# Designing a minibinder against an ASCH domain-containing protein

Target sequence: MRCITIWQPWATLIALGEKKFETRSWATQHRDAIAIHAGKKVDKAICQKEPFRSILAKHGYTADTLPTGSVVAVCRLADCLEVTESYGETAMLESPSQSIVIGDLEKAFGLFELGRFAWELADVRRLPKPIPAKGMQGLWNWEETHDFL

Starting binder sequence: NEFEREIRRAREDFVEQSRIALFLFLKEVRKKIEEAERKGYSRERLMRDLMIALEHFLRVLRHLYAHLQRQERMIREKFARQ

The target was an ASCH domain-containing protein from the Terrabacteria group. The site ran from its T84 to D104, mostly along strands and their connecting loops. The 82-residue binder met it with two helices: helix 1 lay against target Y87, E89, T90 and part of the stretch from I100 to D104, while helix 2 reached E85, Y87, M92, E94 and P96 to S99.

All structures and binding outcomes here were computed, not measured. Each design was made from, and compared with, the best one so far, called the parent. Edited positions always belong to the binder.

## The surface around target Y87 and T90

Design 1 introduced H56->Y on helix 2, where the histidine had packed on target Y87. Predicted binding improved relative to the parent. The tyrosine kept that contact, extended to target E85 and S86, and hydrogen-bonded to T90, although binder V60 lost touch with E85. The larger ring probably covered this strand better, and the edit was carried forward.

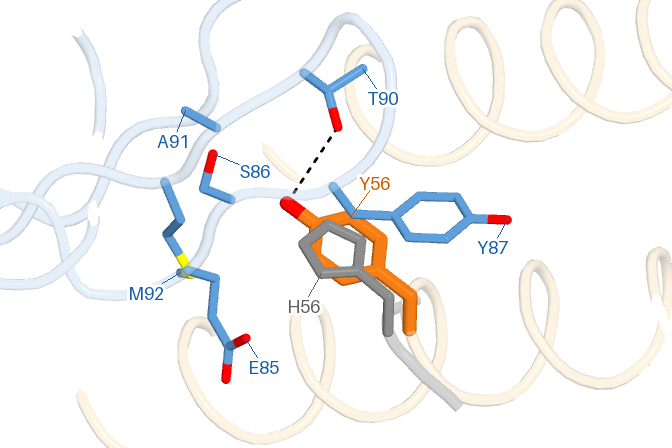
H56->Y is shown near target E85, S86, Y87 and T90, with the old side chain gray, the new one orange and target residues blue. The close-ups each come from a single predicted structure, whose polar contacts are dashed; the text goes by what most predictions agree on, which may be fewer bonds.

Design 2 combined Q17->N + L24->R on helix 1. Q17 had packed on target I100 and hydrogen-bonded to the V101 backbone, while L24 had rested on T90 and G103. The pair was predicted to bind far worse than the parent. The model could not place the binder reliably, so no new contacts could be read. A shortened amide or a charge in a packing position might have been responsible.

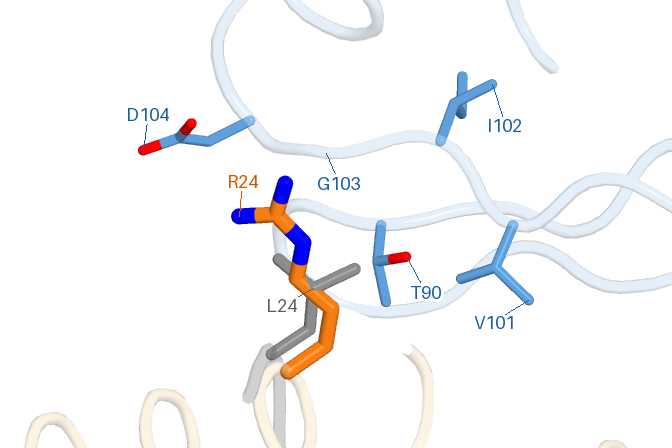
L24->R is shown near target T90, V101, G103 and D104.

Design 3 made E28->L + A53->W, replacing residues on opposite helices that both packed on target Y87. Computed affinity was much lower. L28 lay against target E89 instead, W53 touched Y87 and G88, and binder I20 lost its contact with V101. Tryptophan may have been too bulky for a space suited to alanine, but it was never tested alone.

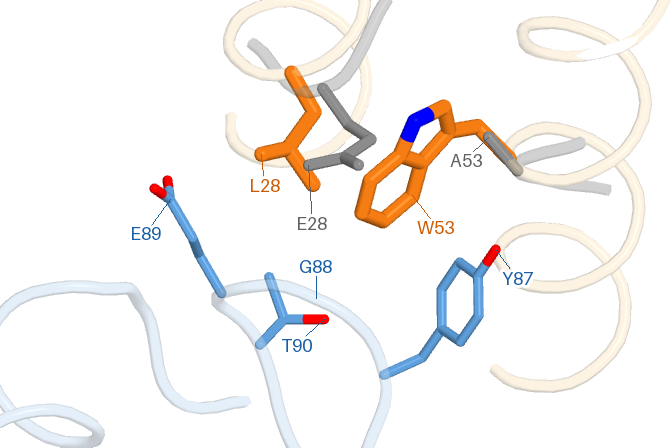
A53->W + E28->L is shown near target Y87, G88, E89 and T90.

Design 4 paired F23->R + V60->M. F23 had no lasting contact with the target, and V60 packed on its M92. This variant showed improved binding in the model and became the parent. R23 made no stable contact either, whereas M60 spread across target E85, T90 and M92. Binder Y56 gave up its E85 contact and its hydrogen bond to T90. Methionine's longer reach offered a plausible explanation, though the two edits were never separated.

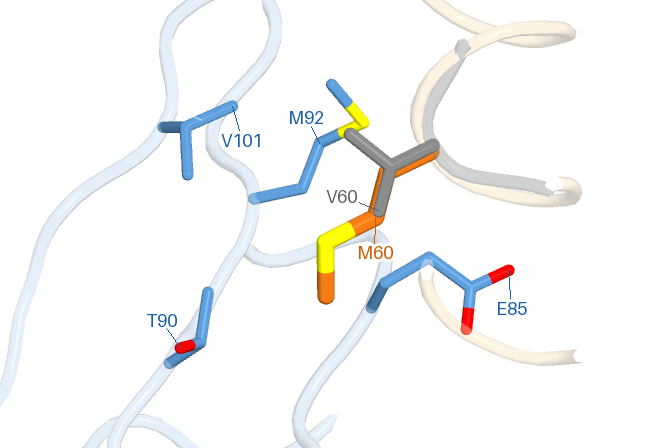
V60->M is shown near target E85, T90, M92 and V101.

Design 5 applied the reversion Y56->H, at a point when the tyrosine packed only on target Y87. The predicted interaction became weaker. Histidine also touched Y87, so tyrosine's advantage had outlasted its hydrogen bond to T90 and perhaps lay in its broader aromatic face.

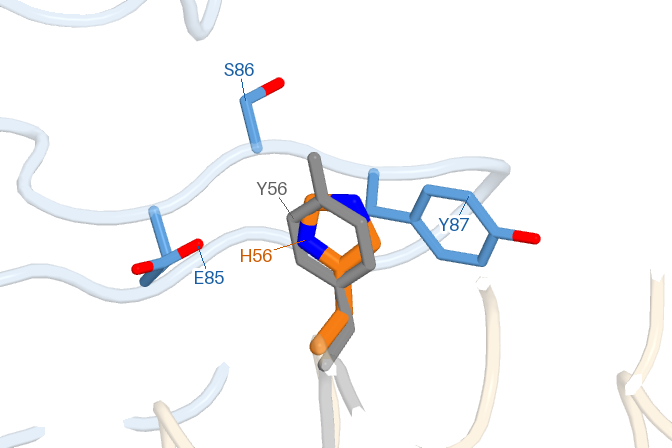
Y56->H is shown near target E85, S86 and Y87.

## Helix 1 and the target's M92 to D104 stretch

Design 6 shortened an acidic side chain with E28->D. The glutamate had packed on target Y87, close to the like charge of E89. Predicted binding was essentially unchanged, and the parent was kept. Aspartate only grazed Y87, and binder M60 lost its contact with E85, suggesting that neither contact was critical here.

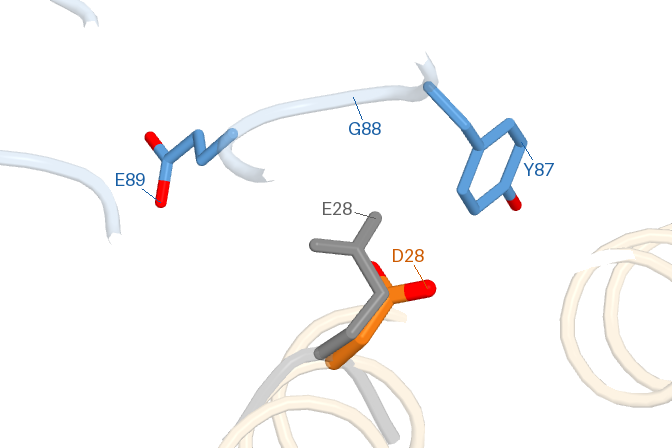
E28->D is shown near target Y87, G88 and E89.

Design 7 made A10->V, at a helix 1 position with no regular target contact. It was expected to bind about as well as the parent and was not adopted. Valine likewise stayed clear of the target, so its extra bulk presumably had nothing to act on.

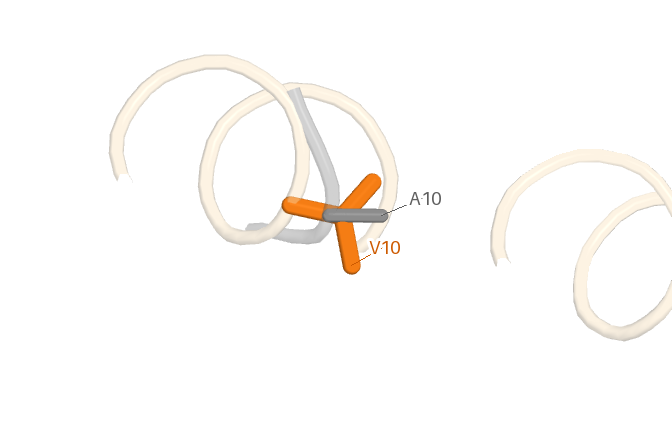
A10->V is shown with no target residue near enough to be drawn.

Design 8 introduced L64->Q on helix 2, where leucine packed on target M92 and S99. Modelled affinity was lower than the parent's. Glutamine kept both contacts and added a hydrogen bond to S99. That bond probably did not repay the cost of taking a polar amide out of water and setting it against methionine.

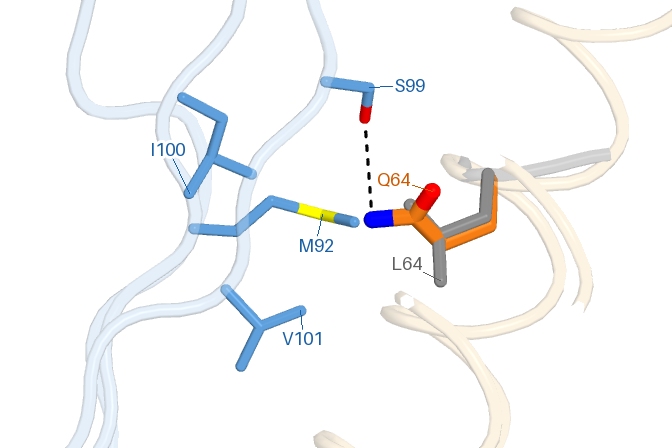
L64->Q is shown near target M92, S99, I100 and V101.

Design 9 made K27->N, replacing a lysine that formed a salt bridge with target D104. The variant showed about the same predicted binding, so the parent remained. Asparagine held no lasting contact with the target. The bridge evidently contributed little, as is common for ion pairs exposed to water.

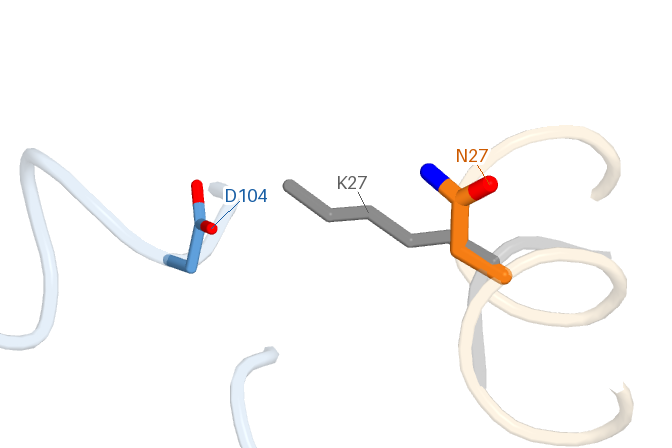
K27->N is shown near target D104.

Design 10 combined I20->S + L64->F. I20 had packed on target V101, and L64 on M92 and S99. Together the edits made the computed interaction much weaker. Serine scarcely reached V101, while phenylalanine added I100 and V101 to leucine's partners. Binder L24 and M60 also met V101 and K31 packed on E89, but M60 left E85 and T90, and H63 stopped packing on E85. Either the lost isoleucine or crowding by the ring could have unsettled the fit.

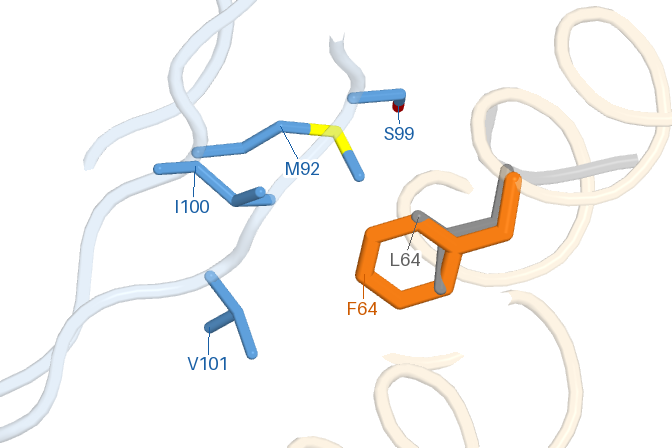
L64->F is shown near target M92, S99, I100 and V101.

## Helix 2 along target E85, Y87 and E94

Design 11 introduced H63->R. The histidine had packed on target E85, M92 and E94 and hydrogen-bonded to both glutamates. Predicted binding improved, and this design became the parent. Arginine retained the packing, reached target T84, and formed salt bridges with E85 and E94. Its long, positively charged side chain appeared to suit the acidic pair better than a mostly neutral histidine.

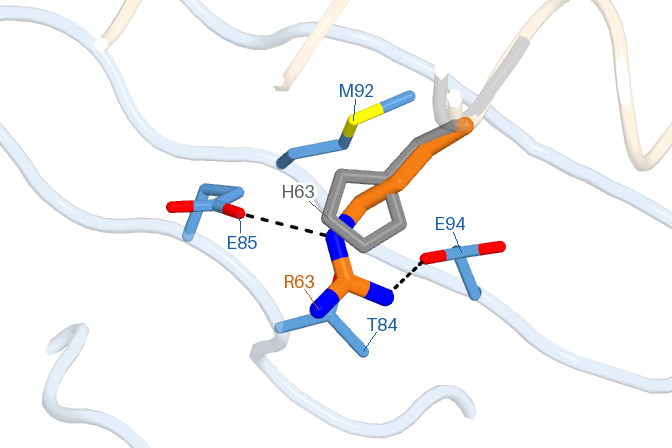
H63->R is shown near target T84, E85, M92 and E94.

Design 12 made Y56->F + R63->H. Y56 had packed on target Y87, and R63 had bridged E85 and E94 while touching T84 and M92. The pair was predicted to bind worse than the parent. F56 covered target E85, S86, Y87 and T90, while H63 returned to hydrogen bonds in place of salt bridges. Binder M60 exchanged E85 for V101. Given design 11, losing arginine could have explained the decline, leaving phenylalanine's own effect unresolved.

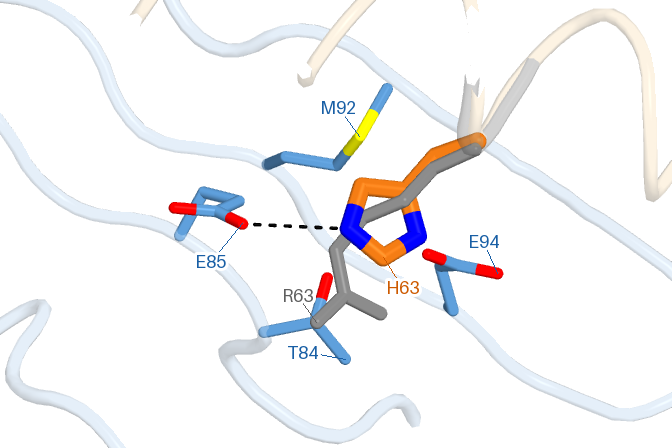
R63->H is shown near target T84, E85, M92 and E94.

Design 13 tested Y56->L, again replacing the ring that lay on target Y87. Computed affinity was far lower. Leucine still touched Y87, but binder E28 and A53 no longer did, and M60 gained a contact with V101. The tyrosine may have helped seat Y87 against both helices in a way that a shorter, branched side chain could not.

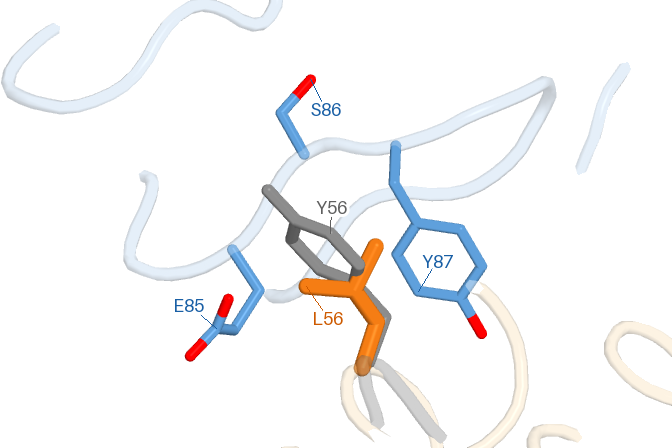
Y56->L is shown near target E85, S86 and Y87.

Design 14 made K32->L on helix 1, where lysine only brushed target Y87. Modelled binding stayed about level, and the edit was not retained. Leucine made equally marginal contact, so the position was probably too remote for added hydrophobicity to help.

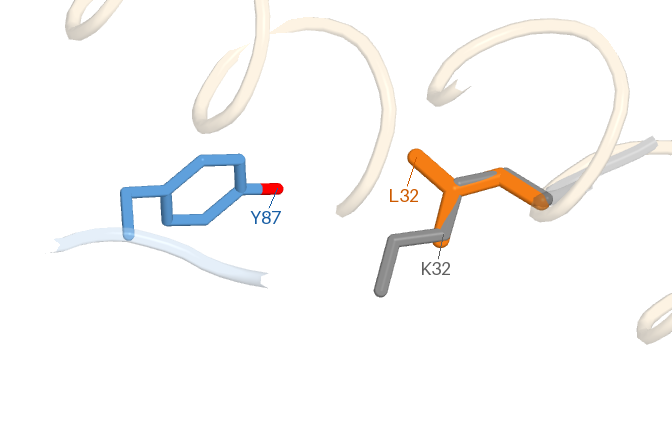
K32->L is shown near target Y87.

Design 15 applied R63->Y to the arginine lying among target T84, E85, M92 and E94. The predicted interaction became much weaker. Tyrosine packed on T84, M92 and E94 but lost E85 and both salt bridges. Elsewhere, binder L24 met T90 and M60 met A91, while Q17 left I100. A bulky neutral ring was likely a poor substitute for positive charge between the glutamates.

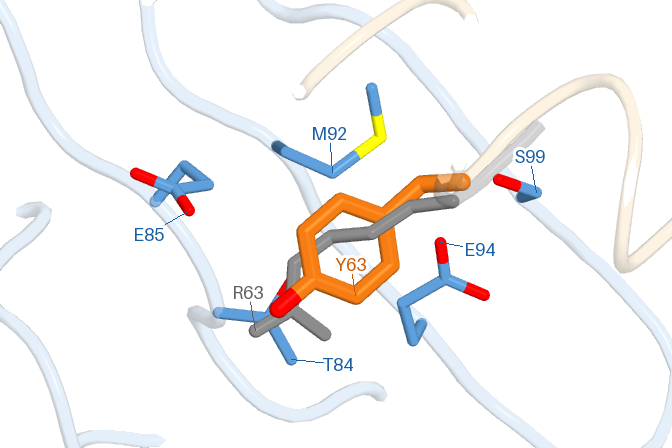
R63->Y is shown near target T84, E85, M92 and E94.

Design 16 made R59->K, at an arginine that packed on target E85 and formed a salt bridge with it. Predicted binding weakened relative to the parent. Lysine preserved both interactions, so the contacts alone did not explain the loss. Arginine's flat guanidinium group may have engaged the carboxylate more effectively.

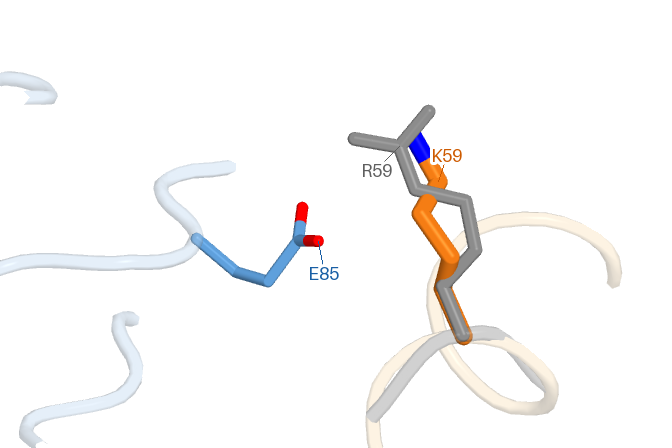
R59->K is shown near target E85.

Design 17 combined Q17->I + Y56->T. Q17 had touched target I100 and hydrogen-bonded to the V101 backbone, and Y56 had packed on Y87. The design was expected to bind far worse. I17 packed on V101 without the hydrogen bond, and T56 still touched Y87. Binder L24 gained T90, but I20 lost V101, H67 lost S97, and Q71 lost its bond to the P96 backbone. Such scattered changes suggested a shifted binder, for which neither edit could be singled out.

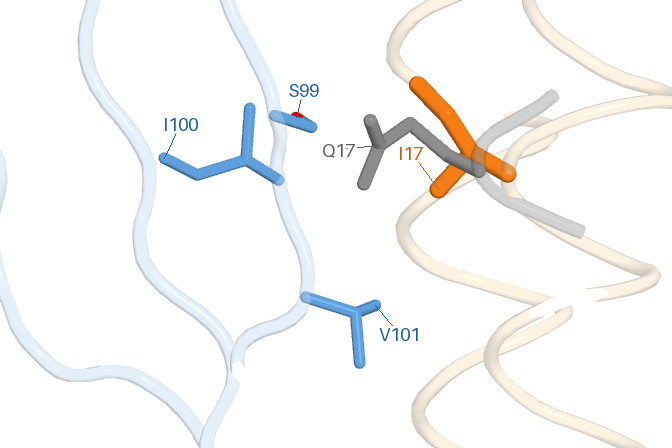
Q17->I is shown near target S99, I100 and V101.

Design 18 introduced R59->H in place of the arginine paired with target E85. Modelled affinity was much lower. Histidine packed on E85 but offered a hydrogen bond instead of a salt bridge. Binder M60 lost E85 and T90, and R63 stopped packing on E94, although L24 gained T90 and Y56 gained E85. Alongside the lysine result, this suggested that both charge and arginine's shape mattered.

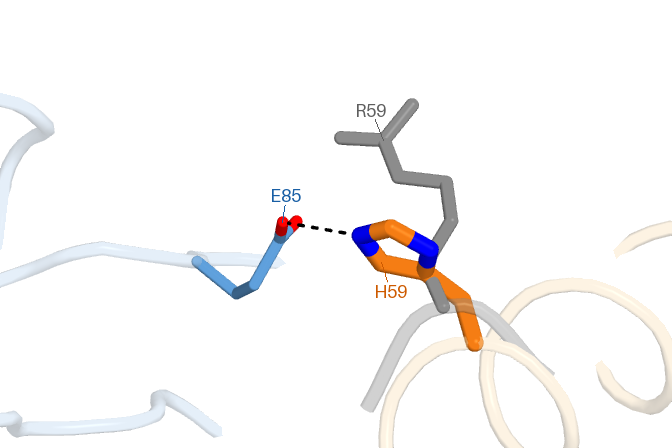
R59->H is shown near target E85.

Design 19 made Y56->M at the tyrosine resting on target Y87. The variant showed reduced binding in the prediction. Methionine kept the contact, but a flexible chain probably matched Y87 less well than a broad, flat ring did.

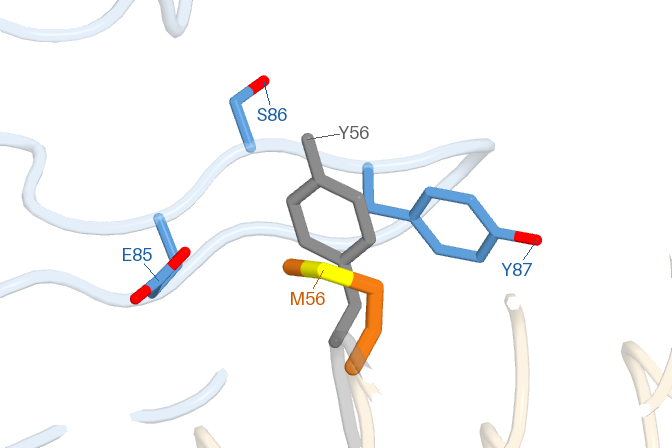
Y56->M is shown near target E85, S86 and Y87.

## The complete interface

The best overall was design 11, which carried F23->R + H56->Y + V60->M + H63->R. It was predicted to bind far better than the starting design, and its interface was modelled with confidence.

Final binder sequence: NEFEREIRRAREDFVEQSRIALRLFLKEVRKKIEEAERKGYSRERLMRDLMIALEYFLRMLRRLYAHLQRQERMIREKFARQ

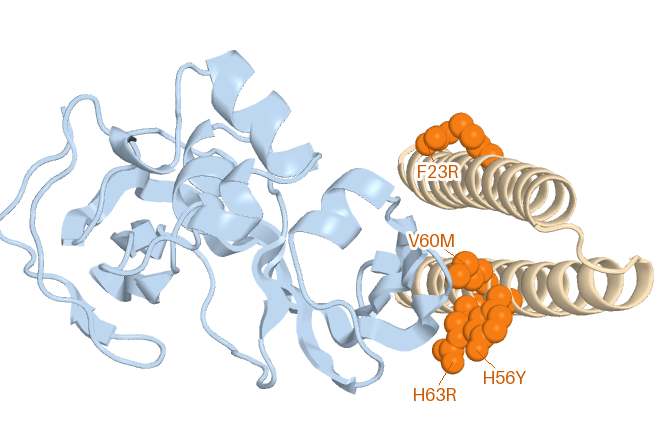
The whole final complex is shown with the target pale blue, the binder pale orange and the side chains that differ from the start as orange spheres.

The predictions favored arginines at binder positions 59 and 63, the first paired with target E85 and the second spanning E85 and E94. They favored tyrosine at 56 against target Y87, and leucine over glutamine at 64 against M92 and S99. Methionine at 60 fitted across target E85, T90 and M92, although its predicted benefit was seen only together with R23.

Binder Q17, I20, L24 and A53 were changed only in paired edits, all with large predicted losses, so keeping them was the cautious choice. H67, R70 and Q71 contacted target E94 and P96 to S99 but went untested. The single edits at binder positions 10, 27, 28 and 32 made little difference.

The substitutions to avoid, according to the predictions, were lysine or histidine at 59, histidine or tyrosine at 63, a polar amide at 64, and histidine or an aliphatic side chain at 56. Overall, the modelled target preferred arginines at its glutamates, a broad aromatic ring beside Y87 and nonpolar packing over M92.